The starting design was a 124-residue nanobody for which modelling found no convincing placement on its target, a DUF1433 domain-containing protein from Staphylococcus. Nothing here was made or assayed; all structures and binding effects were predictions.

Target: MHKHKKDKYIETQKARIDLYFKYNLKNYNSLQITNTYKTPMGGYFISGHINNDKRYYFDAHISSIESYQFNGNLGFNPKTLEKLFYHPDPAKQLKPNDIIKHEHLNKQDYEAEPPIIWGF

Starting nanobody: QVQLQESGGGLEQAGDSLRLSCAASGLTVSDYVMGWFRQAPGKEREFVAYIRKNDDFLYYTNSVKGRFTISRDNAKNTVYLQMNSLKPEDTAVYYCARSKYESSTAEYFGGLYWGQGTQVTVSS

Numbering ran sequentially along each chain, not by an antibody scheme. All substitutions were in the binder, and only predicted improvements were carried into the working design.

## Step 1

Looked at Phe57Leu in CDR2 with Tyr108Leu, Gly110Leu and Gly111Asp in CDR3; the old residues had no reliable contacts. Predicted call: greatly enhanced binding.

Leu57 settled against target strand residues Tyr57, Phe58, Asp59, Gly75 and Phe76, and Leu110 against target Thr39 and Pro40. Leu108 and Asp111 made no lasting contact. Nonpolar packing plausibly helped, though no substitution could be credited alone. This became the working design.

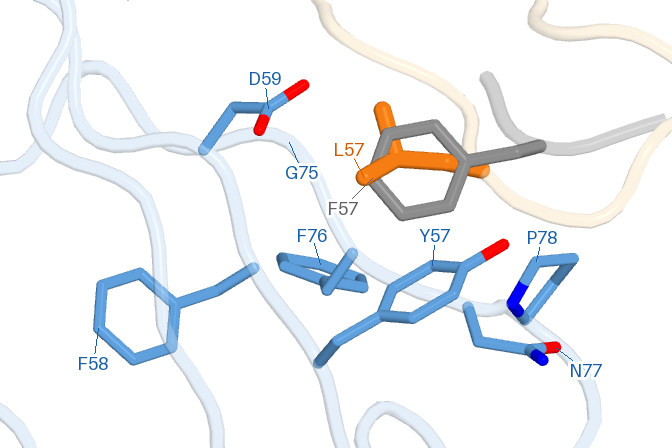
Phe57Leu (old side chain gray, new orange) beside target Tyr57, Phe58 and Phe76 (blue). In every panel, a dashed line is a polar contact in that particular model; a bond that most other predictions lack is treated as absent in the text.

## Step 2

Asp55Asn changed a residue grazing target Pro78, and Leu57Gly removed the leucine lying on the strands. Predicted binding dropped.

Asn55 still grazed Pro78, while Gly57 only brushed target Tyr57 and Phe76. Binder Asp56 and Asn62 each lost a hydrogen bond. New packing by binder Arg45 and Leu108 apparently could not compensate for the missing side chain.

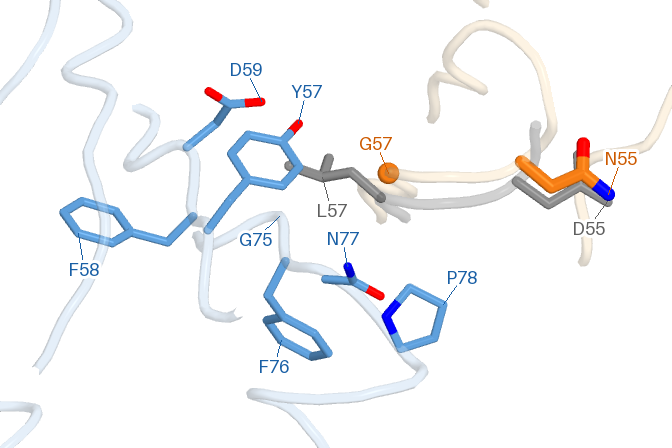
Leu57Gly and Asp55Asn near target Tyr57, Phe76 and Pro78.

## Step 3

Leu57Pro and Leu110Val replaced the leucines on the target's strands and its Thr39–Pro40 patch. The model expected a far looser grip.

No credible pose remained. Proline may have distorted the backbone beside binder Leu58, which had hydrogen-bonded to target Phe76.

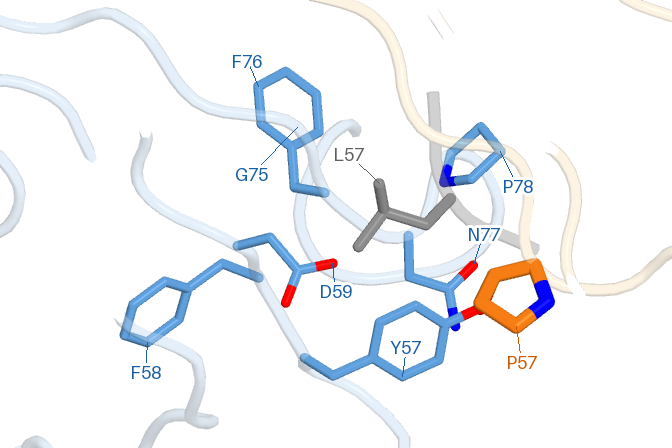
Leu57Pro beside target Tyr57, Gly75 and Phe76.

## Step 4

Looked at Tyr50Gln, Leu58Asp, Tyr59Trp and Leu110Thr. Both tyrosines had touched target Phe45, with Tyr50 hydrogen-bonding to target Asp59 and Tyr59 to target His61. Leu58 had rested on target Pro78, and Leu110 on Thr39 and Pro40. Predicted call: sharply reduced binding.

The placement became uncertain, perhaps because three packing side chains turned more polar while another grew.

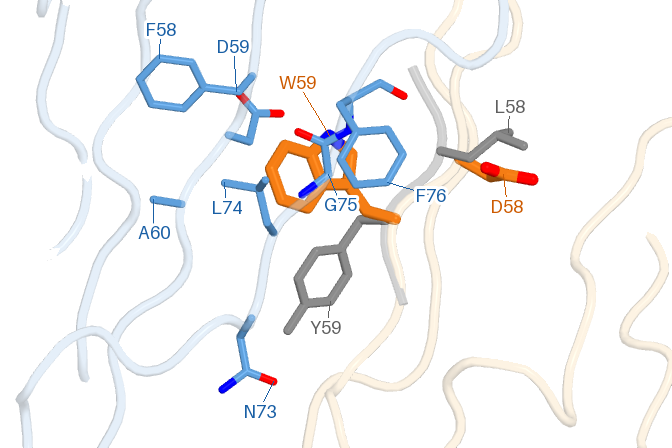
Tyr59Trp and Leu58Asp, overlaid on the earlier pose, near target Asn73, Leu74 and Phe76.

## Step 5

Val33Ile changed a CDR1 residue without steady contacts. Alongside it, Arg52Ser replaced the salt-bridge partner of target Asp59, Leu57Ile the strand contact, and Ala106Gly a methyl on target Phe45. Computed binding fell steeply.

No dependable interface emerged. Serine could not supply arginine's charge, one possible cause among four.

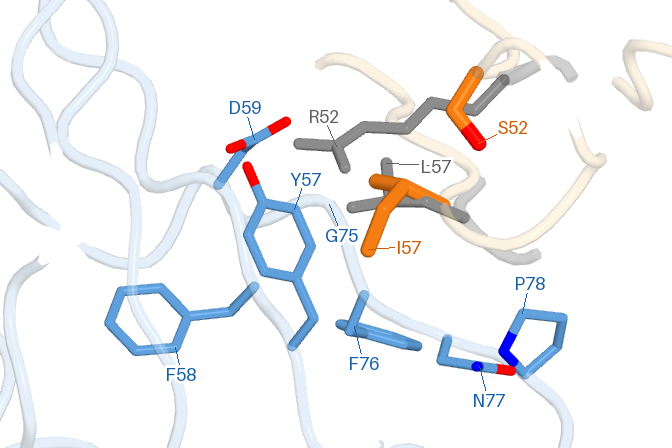
Leu57Ile and Arg52Ser near target Tyr57, Asp59 and Phe76.

## Step 6

Tyr50Lys, Leu57Gly, Glu107Ser and Leu110Tyr altered contacts with target Phe45 and Asp59, the strands, Tyr37, and Thr39–Pro40, respectively. The predicted hold was much weaker.

The binder had no settled position. Gly57 had allowed one in step 2, so the other substitutions probably contributed.

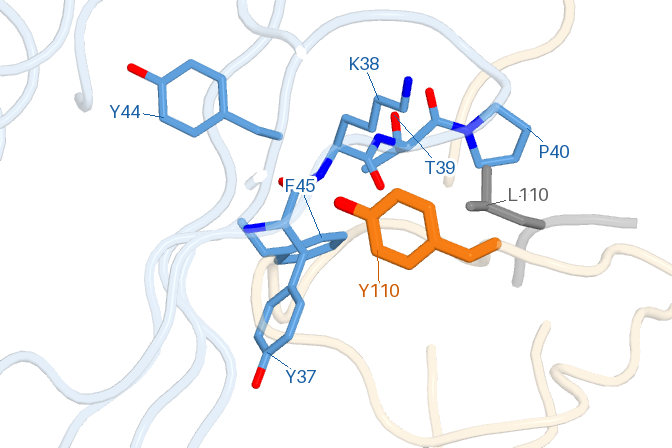
Leu110Tyr, overlaid on the earlier pose, near target Thr39 and Pro40.

## Step 7

Looked at Leu57Phe, Leu58Gln, Tyr59Ala and Glu107Asp. The first three sites had lined the target's strands, Tyr59 reaching Phe45, His61 and Asn73 through Gly75; Glu107 had leaned on target Tyr37. Predicted call: greatly reduced binding.

The model could not place this variant. Losing Tyr59's broad ring and hydrogen bond was a plausible contributor.

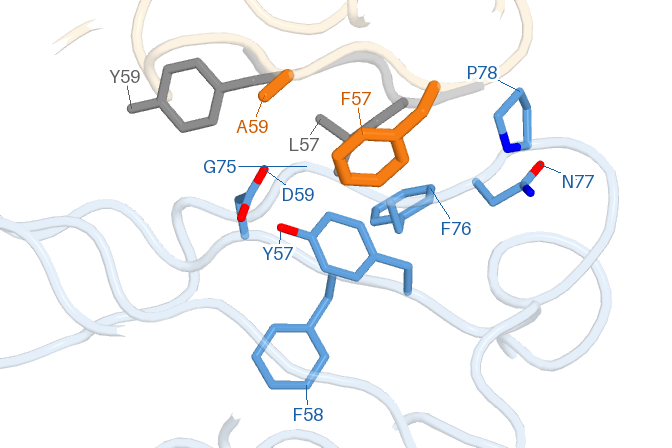
Leu57Phe and Tyr59Ala near target Asp59, Gly75 and Phe76.

## Step 8

Arg52Lys and Glu107Trp changed the partners of target Asp59 and Tyr37. Predicted binding plunged.

No reliable pose survived. Lysine kept the charge but lacked arginine's reach and forked hydrogen-bonding group; alternatively, tryptophan may have been too bulky.

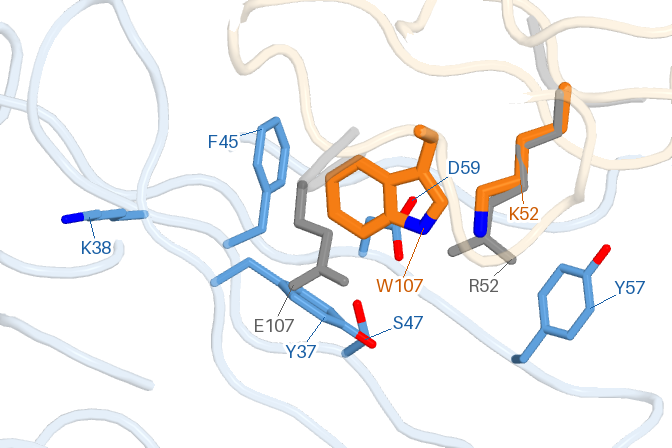
Glu107Trp and Arg52Lys, overlaid on the earlier pose, near target Tyr37 and Asp59.

## Step 9

Asp55Gly removed a side chain skimming target Pro78, while Leu57Phe restored the original ring at the strand contact. The modelled grip was far less firm.

The complex was left ill-defined. Asp55's faint contact did not explain this, although glycine might have loosened CDR2.

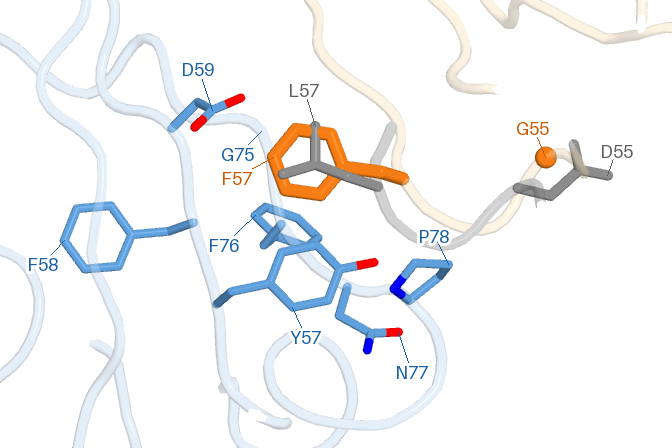
Leu57Phe and Asp55Gly near target Tyr57, Phe76 and Pro78.

## Step 10

Looked at Arg52Glu and Leu57Gly, at the salt bridge to target Asp59 and the adjacent packing site. Predicted call: severely reduced binding.

Unlike step 2, which shared Gly57, this gave no trustworthy pose. Glutamate facing the target's aspartate had probably turned attraction into repulsion.

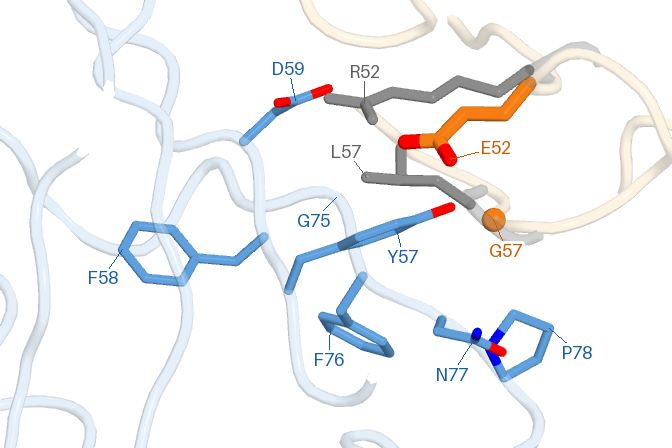
Leu57Gly and Arg52Glu, overlaid on the earlier pose, near target Tyr57 and Asp59.

## Step 11

Asp56Val, Tyr59Asn, Ala106Leu and Leu112Pro came together. Asp56 had hydrogen-bonded to target Tyr57 and Asn77, Tyr59 had spanned target His61 and Asn73 through Gly75, Ala106 had touched target Phe45, and Leu112 had skimmed target Pro40. Expected binding dropped heavily.

No clear interface formed. Valine had no side-chain hydrogen bond to offer, and asparagine likely covered too little surface.

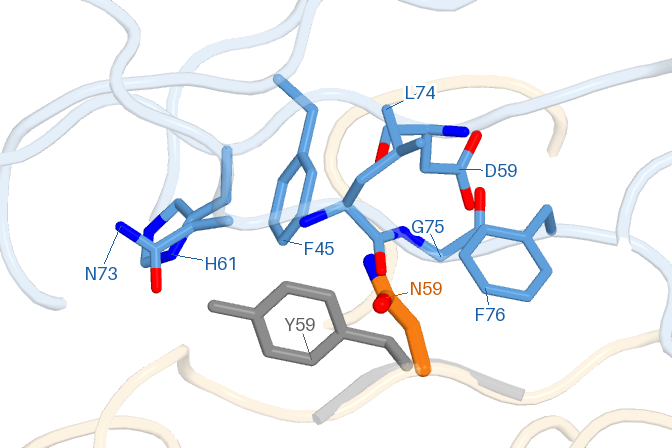
Tyr59Asn, overlaid on the earlier pose, near target Phe45, His61 and Asn73.

## Step 12

Asn54Gly changed a residue with no persistent contact, and Leu57Phe enlarged the one on the strands. The binder was predicted to hold less firmly.

Phe57 reached the same five target residues as leucine, but binder Asp56 lost its packing and side-chain hydrogen bond to target Tyr57. The ring may have crowded that neighbor, and scattered new contacts did not compensate. Still, a pose persisted, casting suspicion on Asp55Gly in step 9.

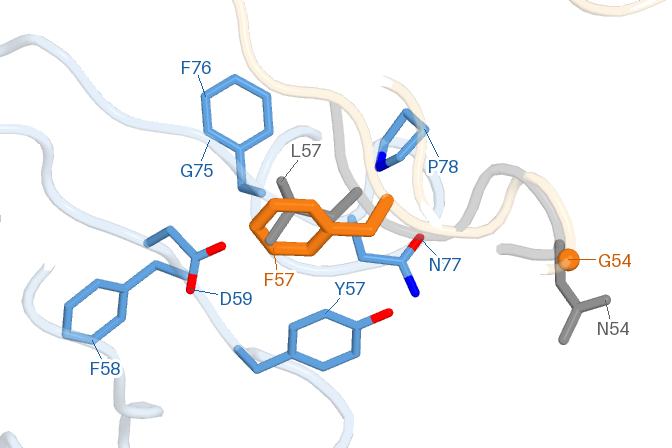
Leu57Phe and Asn54Gly near target Tyr57, Phe58 and Phe76.

## Step 13

Looked at Arg52Ser and Leu57Asn, replacing the salt bridge to target Asp59 and the leucine beside it. Predicted call: much weaker binding.

No stable placement was found. Small polar groups presumably supplied neither the charge pairing nor the nonpolar cover.

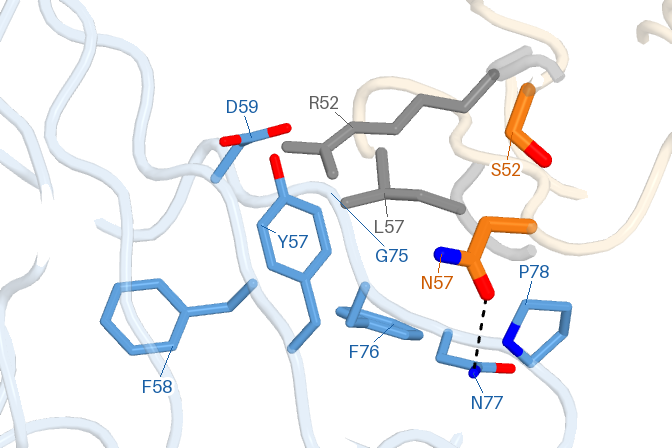
Leu57Asn and Arg52Ser near target Tyr57, Asp59 and Phe76.

## Step 14

Asp56Arg changed a hydrogen-bond partner of target Tyr57, Thr105Ile and Glu107Asp two residues on target Tyr37, and Leu110Ile the Thr39–Pro40 contact. Computed binding declined sharply.

The pose became unreliable. A long, positive side chain at 56 was the most drastic change, but was not tested alone.

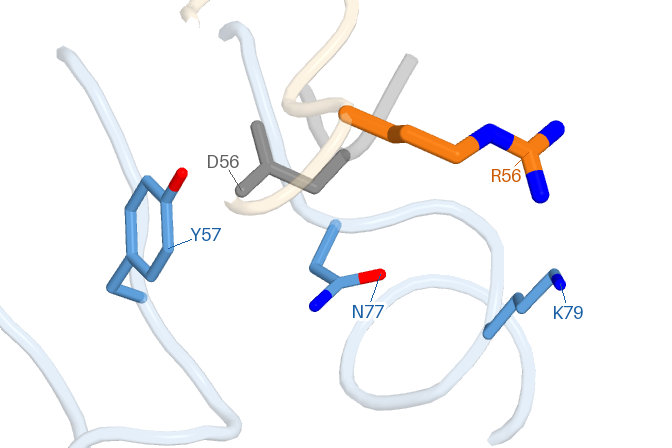
Asp56Arg near target Tyr57, Asn77 and Lys79.

## Step 15

Arg52Phe and Tyr59Thr replaced the partners of target Asp59 and His61. The predicted grip was far weaker.

The model offered no convincing complex, probably because phenylalanine could not pair with aspartate and threonine could not span tyrosine's footprint.

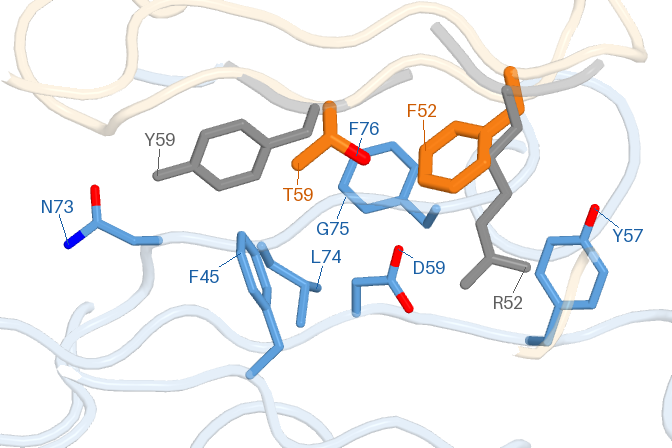
Tyr59Thr and Arg52Phe, overlaid on the earlier pose, near target Phe45, Asp59 and Asn73.

## Step 16

Looked at Leu57Met and Glu107Phe, on the target's strands and its Tyr37, respectively. Predicted call: strongly reduced binding.

The position was again unresolved. Methionine was a mild change, so suspicion fell on an aromatic at 107, echoing step 8 without isolating it.

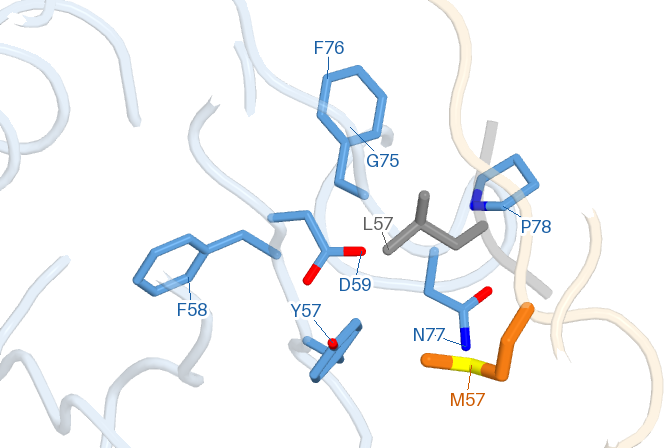
Leu57Met beside target Tyr57, Phe58 and Phe76.

## Step 17

Leu57Phe and Leu110Gly returned the strand and Thr39–Pro40 contacts to their starting residues. Predicted binding went down.

Phe57 kept leucine's partners, Gly110 merely brushed target Pro40, and binder Asp56 again lost packing on target Tyr57. Binder Glu44 gained a hydrogen bond to target Ser64. This variant held a pose while differing from the start only by Leu108 and Asp111, suggesting that one or both helped indirectly, perhaps by shaping CDR3.

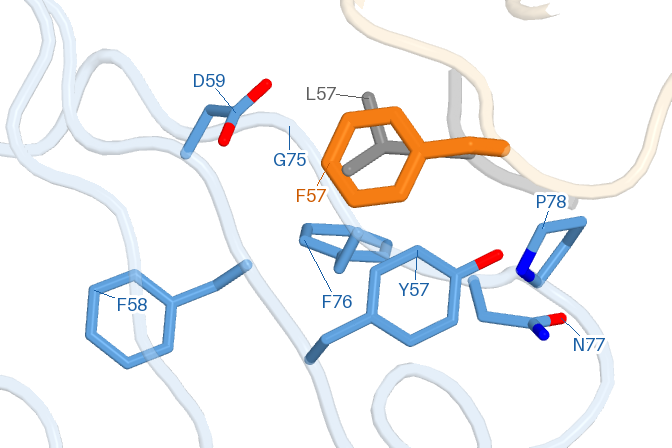
Leu57Phe beside target Tyr57, Asp59 and Phe76.

## Step 18

Tyr101Arg changed a CDR3 residue without a steady partner, and Thr105Gly removed a side chain resting on target Tyr37. The model expected a firmer grip, and both were kept.

Neither new residue touched the target consistently, so direct contacts did not explain the gain. CDR3 appeared to have shifted: Ala106 now lay on target Tyr37, Leu108 on target Phe45 and Leu112 on target Pro40.

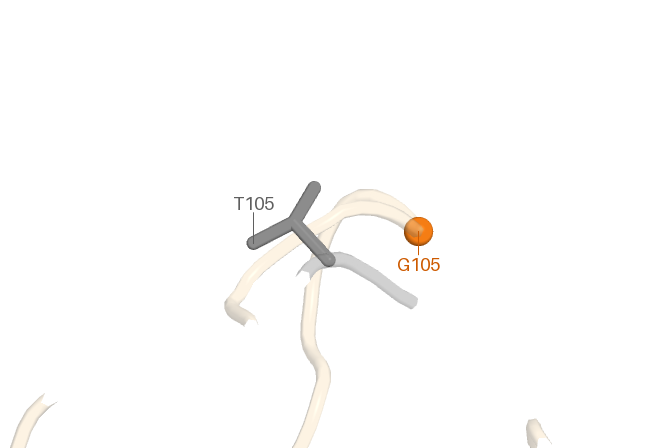
Thr105Gly, with the earlier binder overlaid on the new pose and no target residue close enough to draw.

## What the predictions favored

The best design combined Phe57Leu, Tyr101Arg, Thr105Gly, Tyr108Leu, Gly110Leu and Gly111Asp. Its predicted binding far exceeded the start's, with moderate confidence in the interface.

Final nanobody: QVQLQESGGGLEQAGDSLRLSCAASGLTVSDYVMGWFRQAPGKEREFVAYIRKNDDLLYYTNSVKGRFTISRDNAKNTVYLQMNSLKPEDTAVYYCARSKRESSGAELFLDLYWGQGTQVTVSS

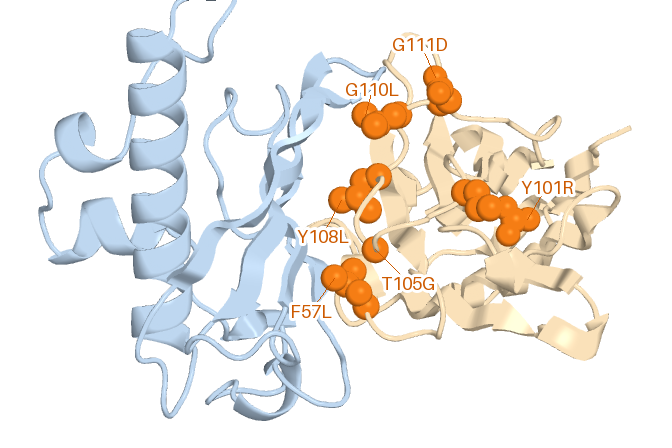
The final complex, with the target pale blue, the binder pale orange and side chains differing from the start as orange spheres.

The predictions favored a CDR2 fitted closely to the target's strands. The binder's Leu57 provided compact nonpolar packing, and Leu58 paired its backbone with target Phe76. Arg52 supplied a long positive side chain for target Asp59, while Asp56 hydrogen-bonded to target Tyr57. Tyr50 and Tyr59 combined aromatic packing with hydrogen bonds to target Asp59 and His61.

Around that core, framework Phe37 and Phe47 covered target Met41, and framework Thr61, Asn62 and Lys65 hydrogen-bonded to the target's Asn71–Asn73 loop. CDR3 contributed aliphatic contacts at 106, 108 and 112.

The predictions disfavored replacing the binder's Arg52, Tyr50, Asp56, Leu58 or Tyr59, exchanging Leu57 even for similar residues, and putting aromatics at 107. Every substitution came with others, so these preferences remained inferences from combinations.